Q: The target is COP9 signalosome complex subunit 8.

Target sequence: MASVEYDTKTVENLELQELESPCGIATPQLYTRLLGVYLLRNDLCNAKFLWKRIPPSIKSSHPELGHMWLVGQKMWQRDFPGIYEVLKRDWPEHLRATMDAIYEITRRRAIKLVSKAYSSINIDTFAALANVTVSEVPDVTKKEGWETDQKSKMVLPKKPDLPPEPCLPNEEHLSILTDYVSYLEN

Starting minibinder: GAAANGMLLSKDDQKAVIQGESDNPYVLRIILILRKMMEAERKLASGKASEEEREEAEERIERLEKLFKRAYKDLKANRKREKKEKKKKHHH

The predicted pose of the binder on its target:
Amino acid sequence: MASVEYDTKTVENLELQELESPCGIATPQLYTRLLGVYLLRNDLCNAKFLWKRIPPSIKSSHPELGHMWLVGQKMWQRDFPGIYEVLKRDWPEHLRATMDAIYEITRRRAIKLVSKAYSSINIDTFAALANVTVSEVPDVTKKEGWETDQKSKMVLPKKPDLPPEPCLPNEEHLSILTDYVSYLEN
Amino acid sequence: GAAANGMLLSKDDQKAVIQGESDNPYVLRIILILRKMMEAERKLASGKASEEEREEAEERIERLEKLFKRAYKDLKANRKREKKEKKKKHHH
């Protein structure tokens, strides 16, 4: 299975390449790569900002960008069945590894969300969120260390460890940005 | 830097930068640049950065300052164009 790099250093290098591009307009290849790594990182705010930066002419000539952004929109809505539906598209070869990685990480995120949000969940609902058949659910829950109650048709998640990280600038980040704006204007 | 002086953002643009939200591509480019500068400054302030990492962060800040000046000029030029186009509409 091909691995796709989306660590912090990769994102930083791609963002600098965009910023250093002539006239502030990067190549379609750079935009697809950067959008893909934002989706892999679940950085939906930056994915949205990137979508707004991409010139309309590039969006028109490279419709795969819009198809990738639709995945991001479904992620924003937390519509997991919708994400799986739009991911079924026949992607260009150069995007296949990235979109496969987005699929796998989306399943992991759905399972993690269930563990945080539910003490019990209906087996049919879990199957839809994890994109598996009902018959496959016991195999998936066994891997996670969870129980499946066949009598009640319920999945019993094990509670996860703790602290969420913020996805948007919080008050601390806003204070830092305010300082930079003041520095640049003085 | 010395070149940072005299670059004034409108109140609306300052708010957009601080909140990290805009529909203007020129402002969105500035937001990205300022975020990358903030990240580099955090590396310099960190006790965990190696000497090599600190040198990389300093070089990156210098490049980002140049990019900010260019992005700021582009934003001002865009506003001049929009102002001129509004005047053309009113000269009939």

A: All structures and binding effects discussed here are inferred by computation, not measured.

Q: The first round changes the binder with G1L and Q14L. Is this variant predicted to bind worse than the start, our first template?

A: No, it is predicted to be equivalent, so the template stays. Binder position 1 has no steady contact either way. In helix 2, Q14 hydrogen-bonds to target E185, whereas L14 rests against target L184 in a shifted pose. The lost polar contact and the new nonpolar one may offset each other.

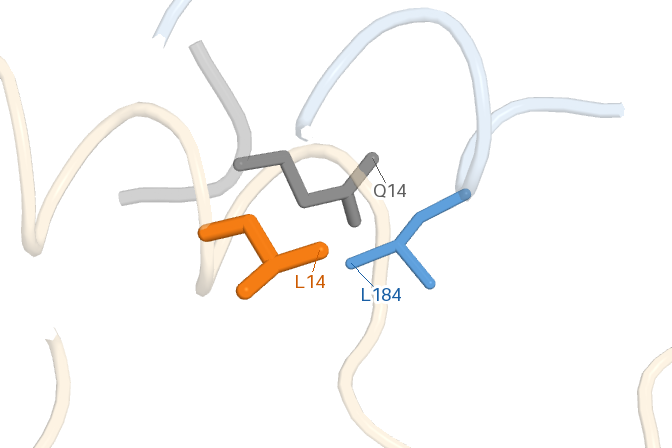
Q14L near target L184, with the old binder laid onto the new pose, the old side chain gray, the new one orange and the target blue. Only one of the repeated predictions is pictured each time, with dashes for its possible hydrogen bonds; only those that persist from model to model count as bonds in the text.

Q: Predict the consequence of A4L for target engagement.

A: Probably no change, and the template stands. A4, in binder helix 1, only grazes target Y183, and leucine finds no lasting contact there.

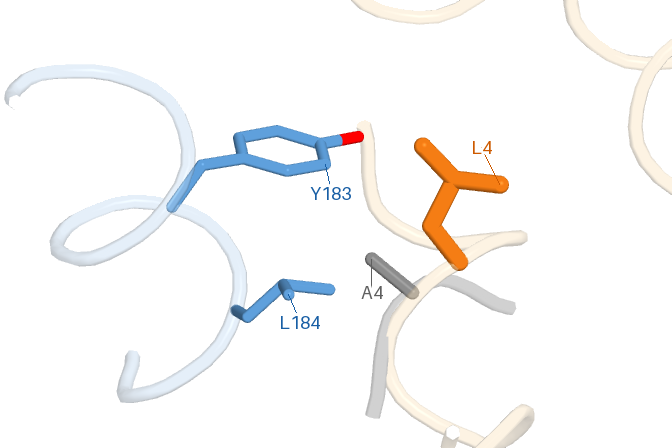
A4L with target Y183 and L184.

Q: Is the computed effect of R42I with L67R on affinity positive, negative, or null?

A: Strongly negative, so neither is kept. In the template, R42 in helix 3 hydrogen-bonds to target H173, and L67 in helix 4 lies against target L19 and E20. The variant cannot be placed reliably on the target, so there are no new contacts to show which change is responsible.

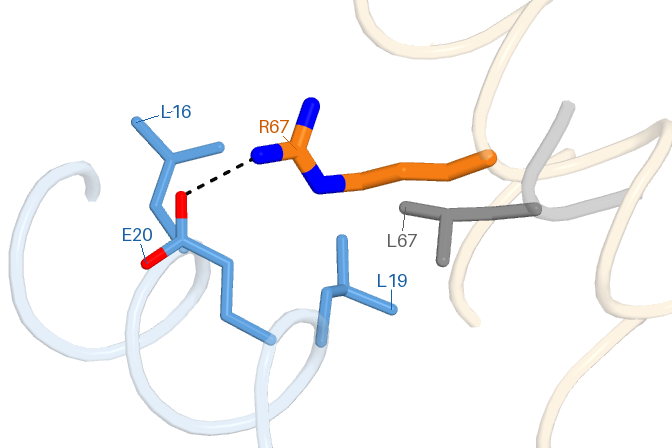
L67R with target L16, L19 and E20.

Q: Is the variant with R29K and K43G expected to bind worse than the template?

A: Yes, it is modelled as worse and is dropped. Both changes are in binder helix 3. K29 still touches target L19, as arginine does, but G43 gives up lysine's salt bridge to target E12. Glycine also tends to destabilize helices, though either change could carry the cost.

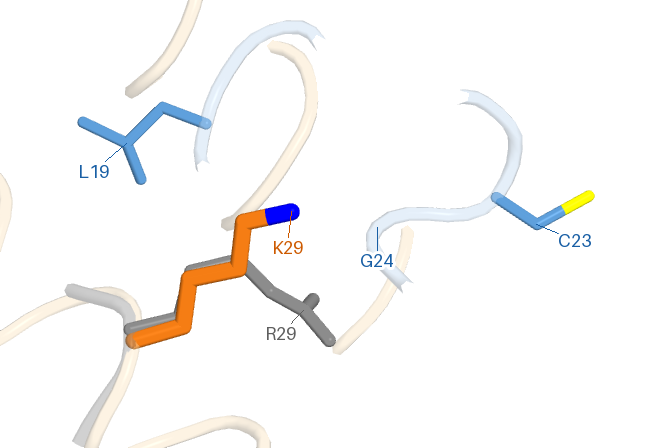
R29K with target L19, C23 and G24.

Q: What do you predict I31R does to engagement?

A: Probably stronger engagement, and this becomes the template. I31, in binder helix 3, has no steady partner, while arginine reaches target F49 and L177. Its long side chain can lie along aromatic and aliphatic groups, so the gain plausibly comes from added packing.

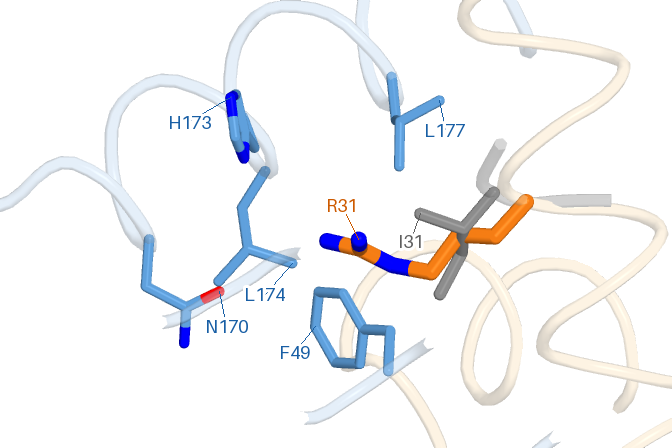
I31R with target F49, H173, L174 and L177.

Q: Is the predicted effect of G20Y with L67K on affinity positive, negative, or null?

A: Negative by a wide margin, so both are discarded. Binder loop position 20 only brushes target F49 either way. K67 keeps leucine's contact with target L19, adding a hydrogen bond to its backbone and a salt bridge to target E20. However, the pose shifts, and binder L34 and M37 lose target Y180. The new polar bonds may not repay that lost packing.

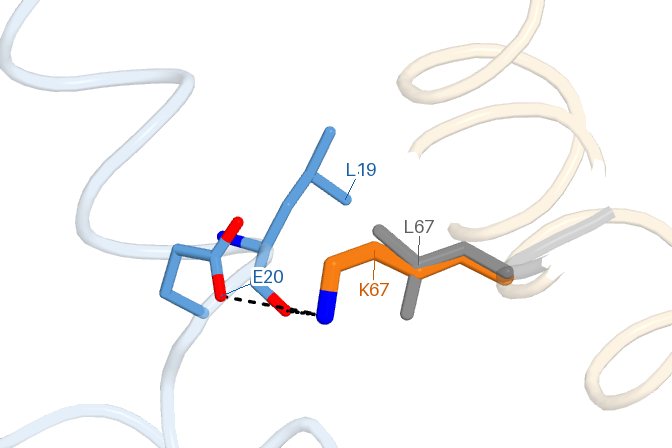
L67K with target L19 and E20, the old binder laid onto the new pose.

Q: Is the D23T variant modelled as a worse binder than the template?

A: Yes, far worse, and it is not kept. This binder loop residue has only marginal contact with target K52 before and after, so the contacts do not explain so large a drop. One possibility is that aspartate's negative charge matters near that lysine, with which it forms a salt bridge in the starting design.

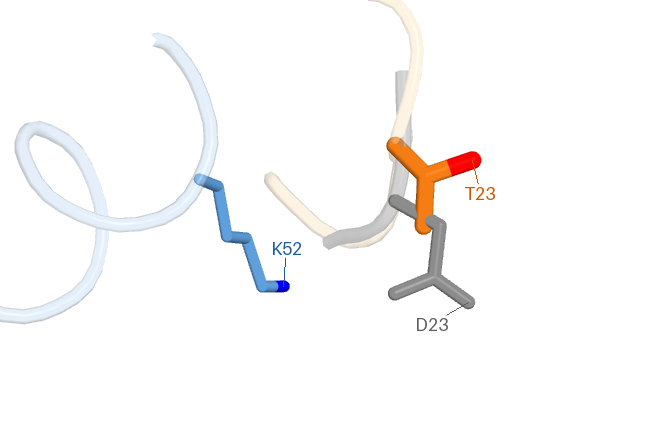
D23T with target K52.

Q: Predict the consequence of L8R with L32M.

A: Probably weaker engagement, so the template holds. In binder helix 1, L8 sits against target E185, while arginine only skims it and L184. In helix 3, M32 retains leucine's contacts with target E15 and L19 and adds R53. Binder R35 and K43 lose their salt bridges to target E15 and E12, which may contribute, but neither change can be singled out.

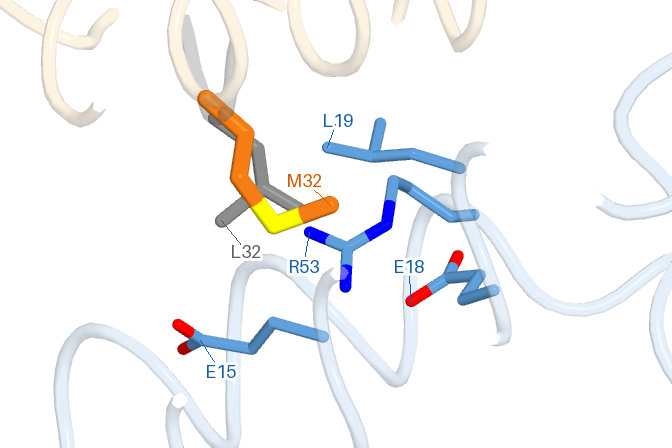
L32M with target E15, E18, L19 and R53.

Q: Is the modelled effect of L67F on affinity positive, negative, or null?

A: Strongly negative, so leucine stays. Binder L67 touches target L19, and phenylalanine touches both L19 and E20, while binder L28 loses target R53. This lone change shows that position 67 is sensitive. Limited room is a reasonable inference, and would also fit the rounds with arginine and lysine there.

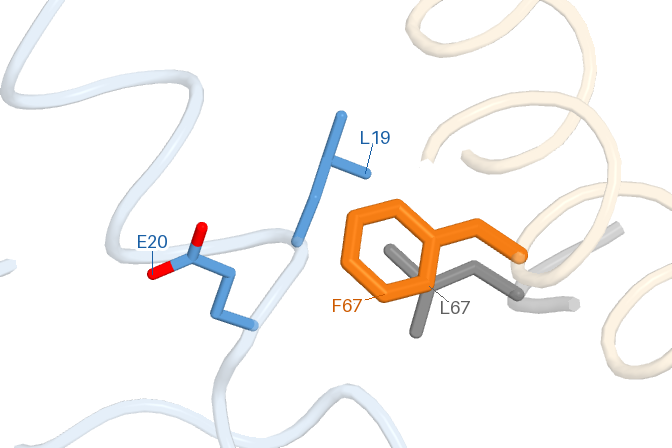
L67F with target L19 and E20.

Q: Is the K36L variant predicted to bind worse than the template?

A: No, it is predicted to bind better, and K36L joins I31R in the template. In binder helix 3, K36 contacts target E15 and L16, with a salt bridge to E15. Leucine keeps only the packing against E15, so the contacts alone do not explain the gain. Perhaps a helix-favoring nonpolar residue is less costly to bury here than a charge.

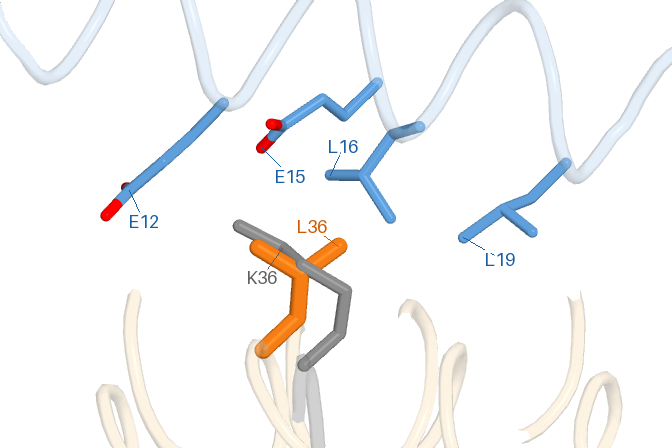
K36L with target E12, E15, L16 and L19.

Q: What is the expected consequence of A2L for engagement?

A: Probably no change, and it is not carried forward. A2, in binder helix 1, has no stable contact. Leucine reaches target L184, but that touch near the binder's tip seems to add little.

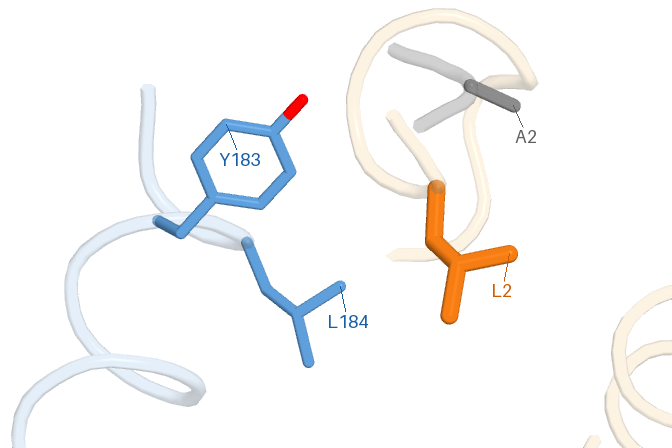
A2L with target Y183 and L184.

Q: And is the computed effect of A4Y on affinity positive, negative, or null?

A: Null, so the template is unchanged. Binder A4 has no steady partner here, and tyrosine merely grazes target L184. Together with A4L, this suggests that position 4 tolerates bulk without profiting from it.

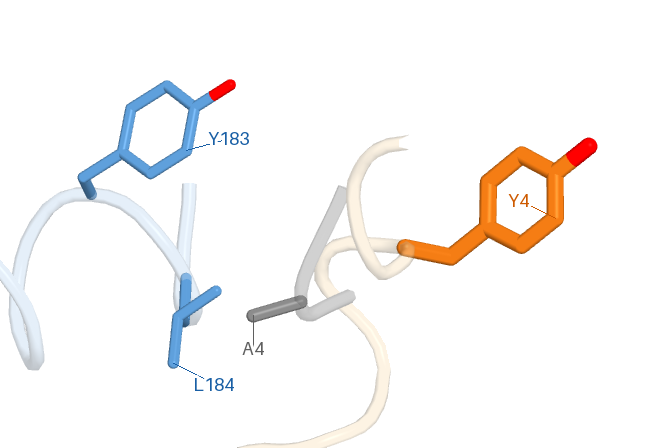
A4Y with target Y183 and L184.

Q: Is the variant with G6L and L67V expected to bind worse than the template?

A: No, it is expected to bind better, and both changes enter the template. In binder helix 1, L6 meets target Y180, where glycine has no steady contact. V67 keeps target L19 but lets go of E20. The pose shifts, bringing binder L36 against target E12 and binder R63 against target L16. Leucine may add useful hydrophobic packing, and the smaller valine may let helix 4 settle, but their contributions cannot be separated.

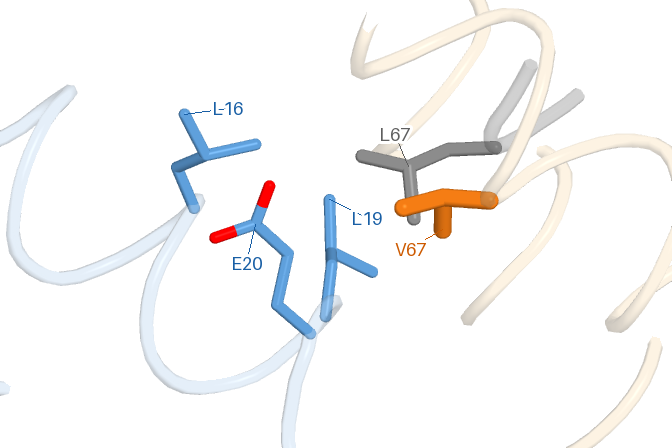
L67V with target L16, L19 and E20.

Q: Predict the consequence of P25L with R35P for engagement.

A: Probably no change, so neither is adopted. Both lie in binder helix 3. P25 skims target K52 and R53, and leucine packs more closely against R53. P35 loses arginine's salt bridge to target E15, and the pose shifts. Proline usually strains the middle of a helix, so gains and losses may be cancelling.

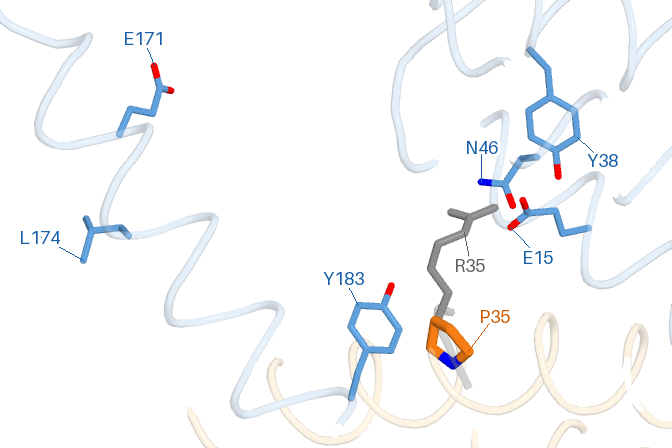
R35P with target residues including E15, Y38 and N46.

Q: Is the predicted effect of I18R with L28W on affinity positive, negative, or null?

A: Heavily negative, and the template stays. In binder helix 2, position 18 trades faint contact with target I176 and L177 for a salt bridge to target E185. In helix 3, L28 nestles among target F49, K52 and R53, while tryptophan loses K52 in a shifted pose. The ring may be too bulky, or the new salt bridge may favor a poorer position.

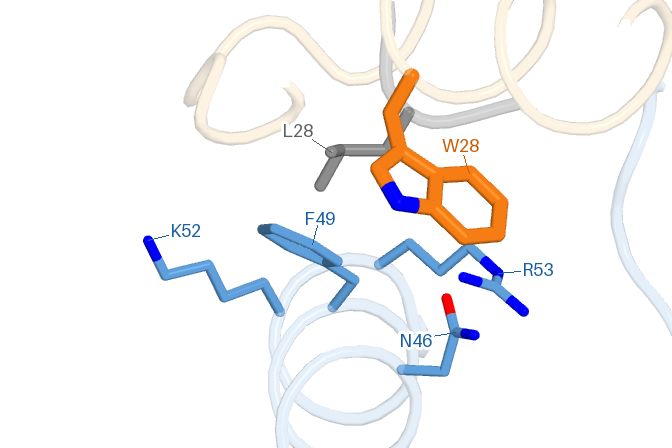
L28W with target N46, F49, K52 and R53.

Q: Is the variant with R29N and R35H modelled as binding worse than the template?

A: Yes, it is predicted to be worse and is set aside. Binder R29 lies along target L19 and G24, whereas asparagine hardly reaches target E18, L19 and R53. H35 loses the salt bridge to target E15 and only brushes target I176. Since R35P loses that bridge in a neutral round, the shorter reach at 29 may matter more, though neither change is tested alone.

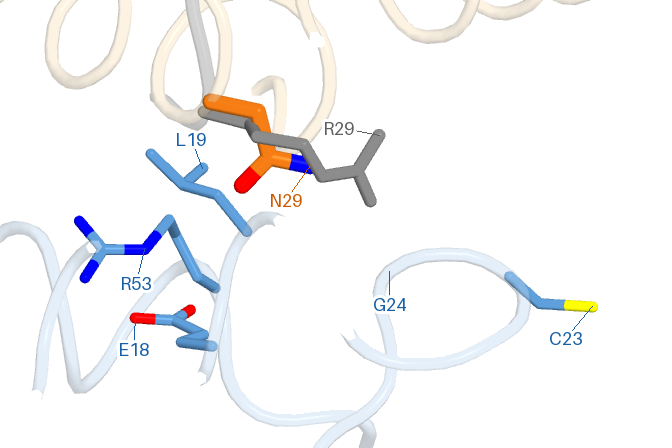
R29N with target E18, L19, G24 and R53.

Q: Which design is best overall?

A: The one carrying G6L, I31R, K36L and L67V. It is predicted to bind far better than the start, and its interface is modelled with confidence.

Final sequence: GAAANLMLLSKDDQKAVIQGESDNPYVLRIRLILRLMMEAERKLASGKASEEEREEAEERIERLEKVFKRAYKDLKANRKREKKEKKKKHHH

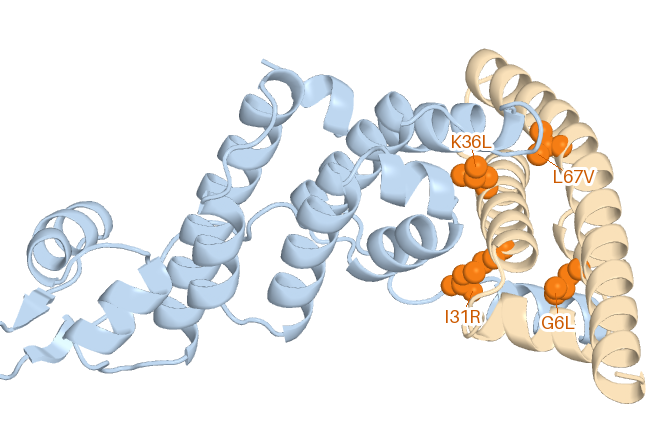
The final complex, with the target pale blue, the binder pale orange and the side chains that differ from the start as orange spheres.

Q: What does this target want from a binder?

A: The predictions favor an interface centered on binder helix 3. Leucine at 28 fits among target F49, K52 and R53, and a long arginine at 31 reaches F49. Aliphatic side chains at 32, 33 and 36 cover the stretch formed by target E12, E15 and L19, with leucine preferred over lysine at 36 despite the nearby acids. Arginine at 29 also lies against target L19. A compact valine at 67, on that same L19, and a leucine at 6, on target Y180, are favored as a pair.

Around this packing, the preferred model matches charges: binder D23 with target K52, and binder R35, E56, R60 and R63 with target E15, K9, E12 and E20, respectively. Of these, only D23 is tested alone.

The predictions argue most directly against threonine at binder position 23 and phenylalanine at 67. Paired changes also suggest avoiding long basic residues at 67, tryptophan at 28 and replacement of R29. Extra bulk at 2 or 4 brings no predicted benefit, and a new salt bridge does not by itself ensure better predicted binding.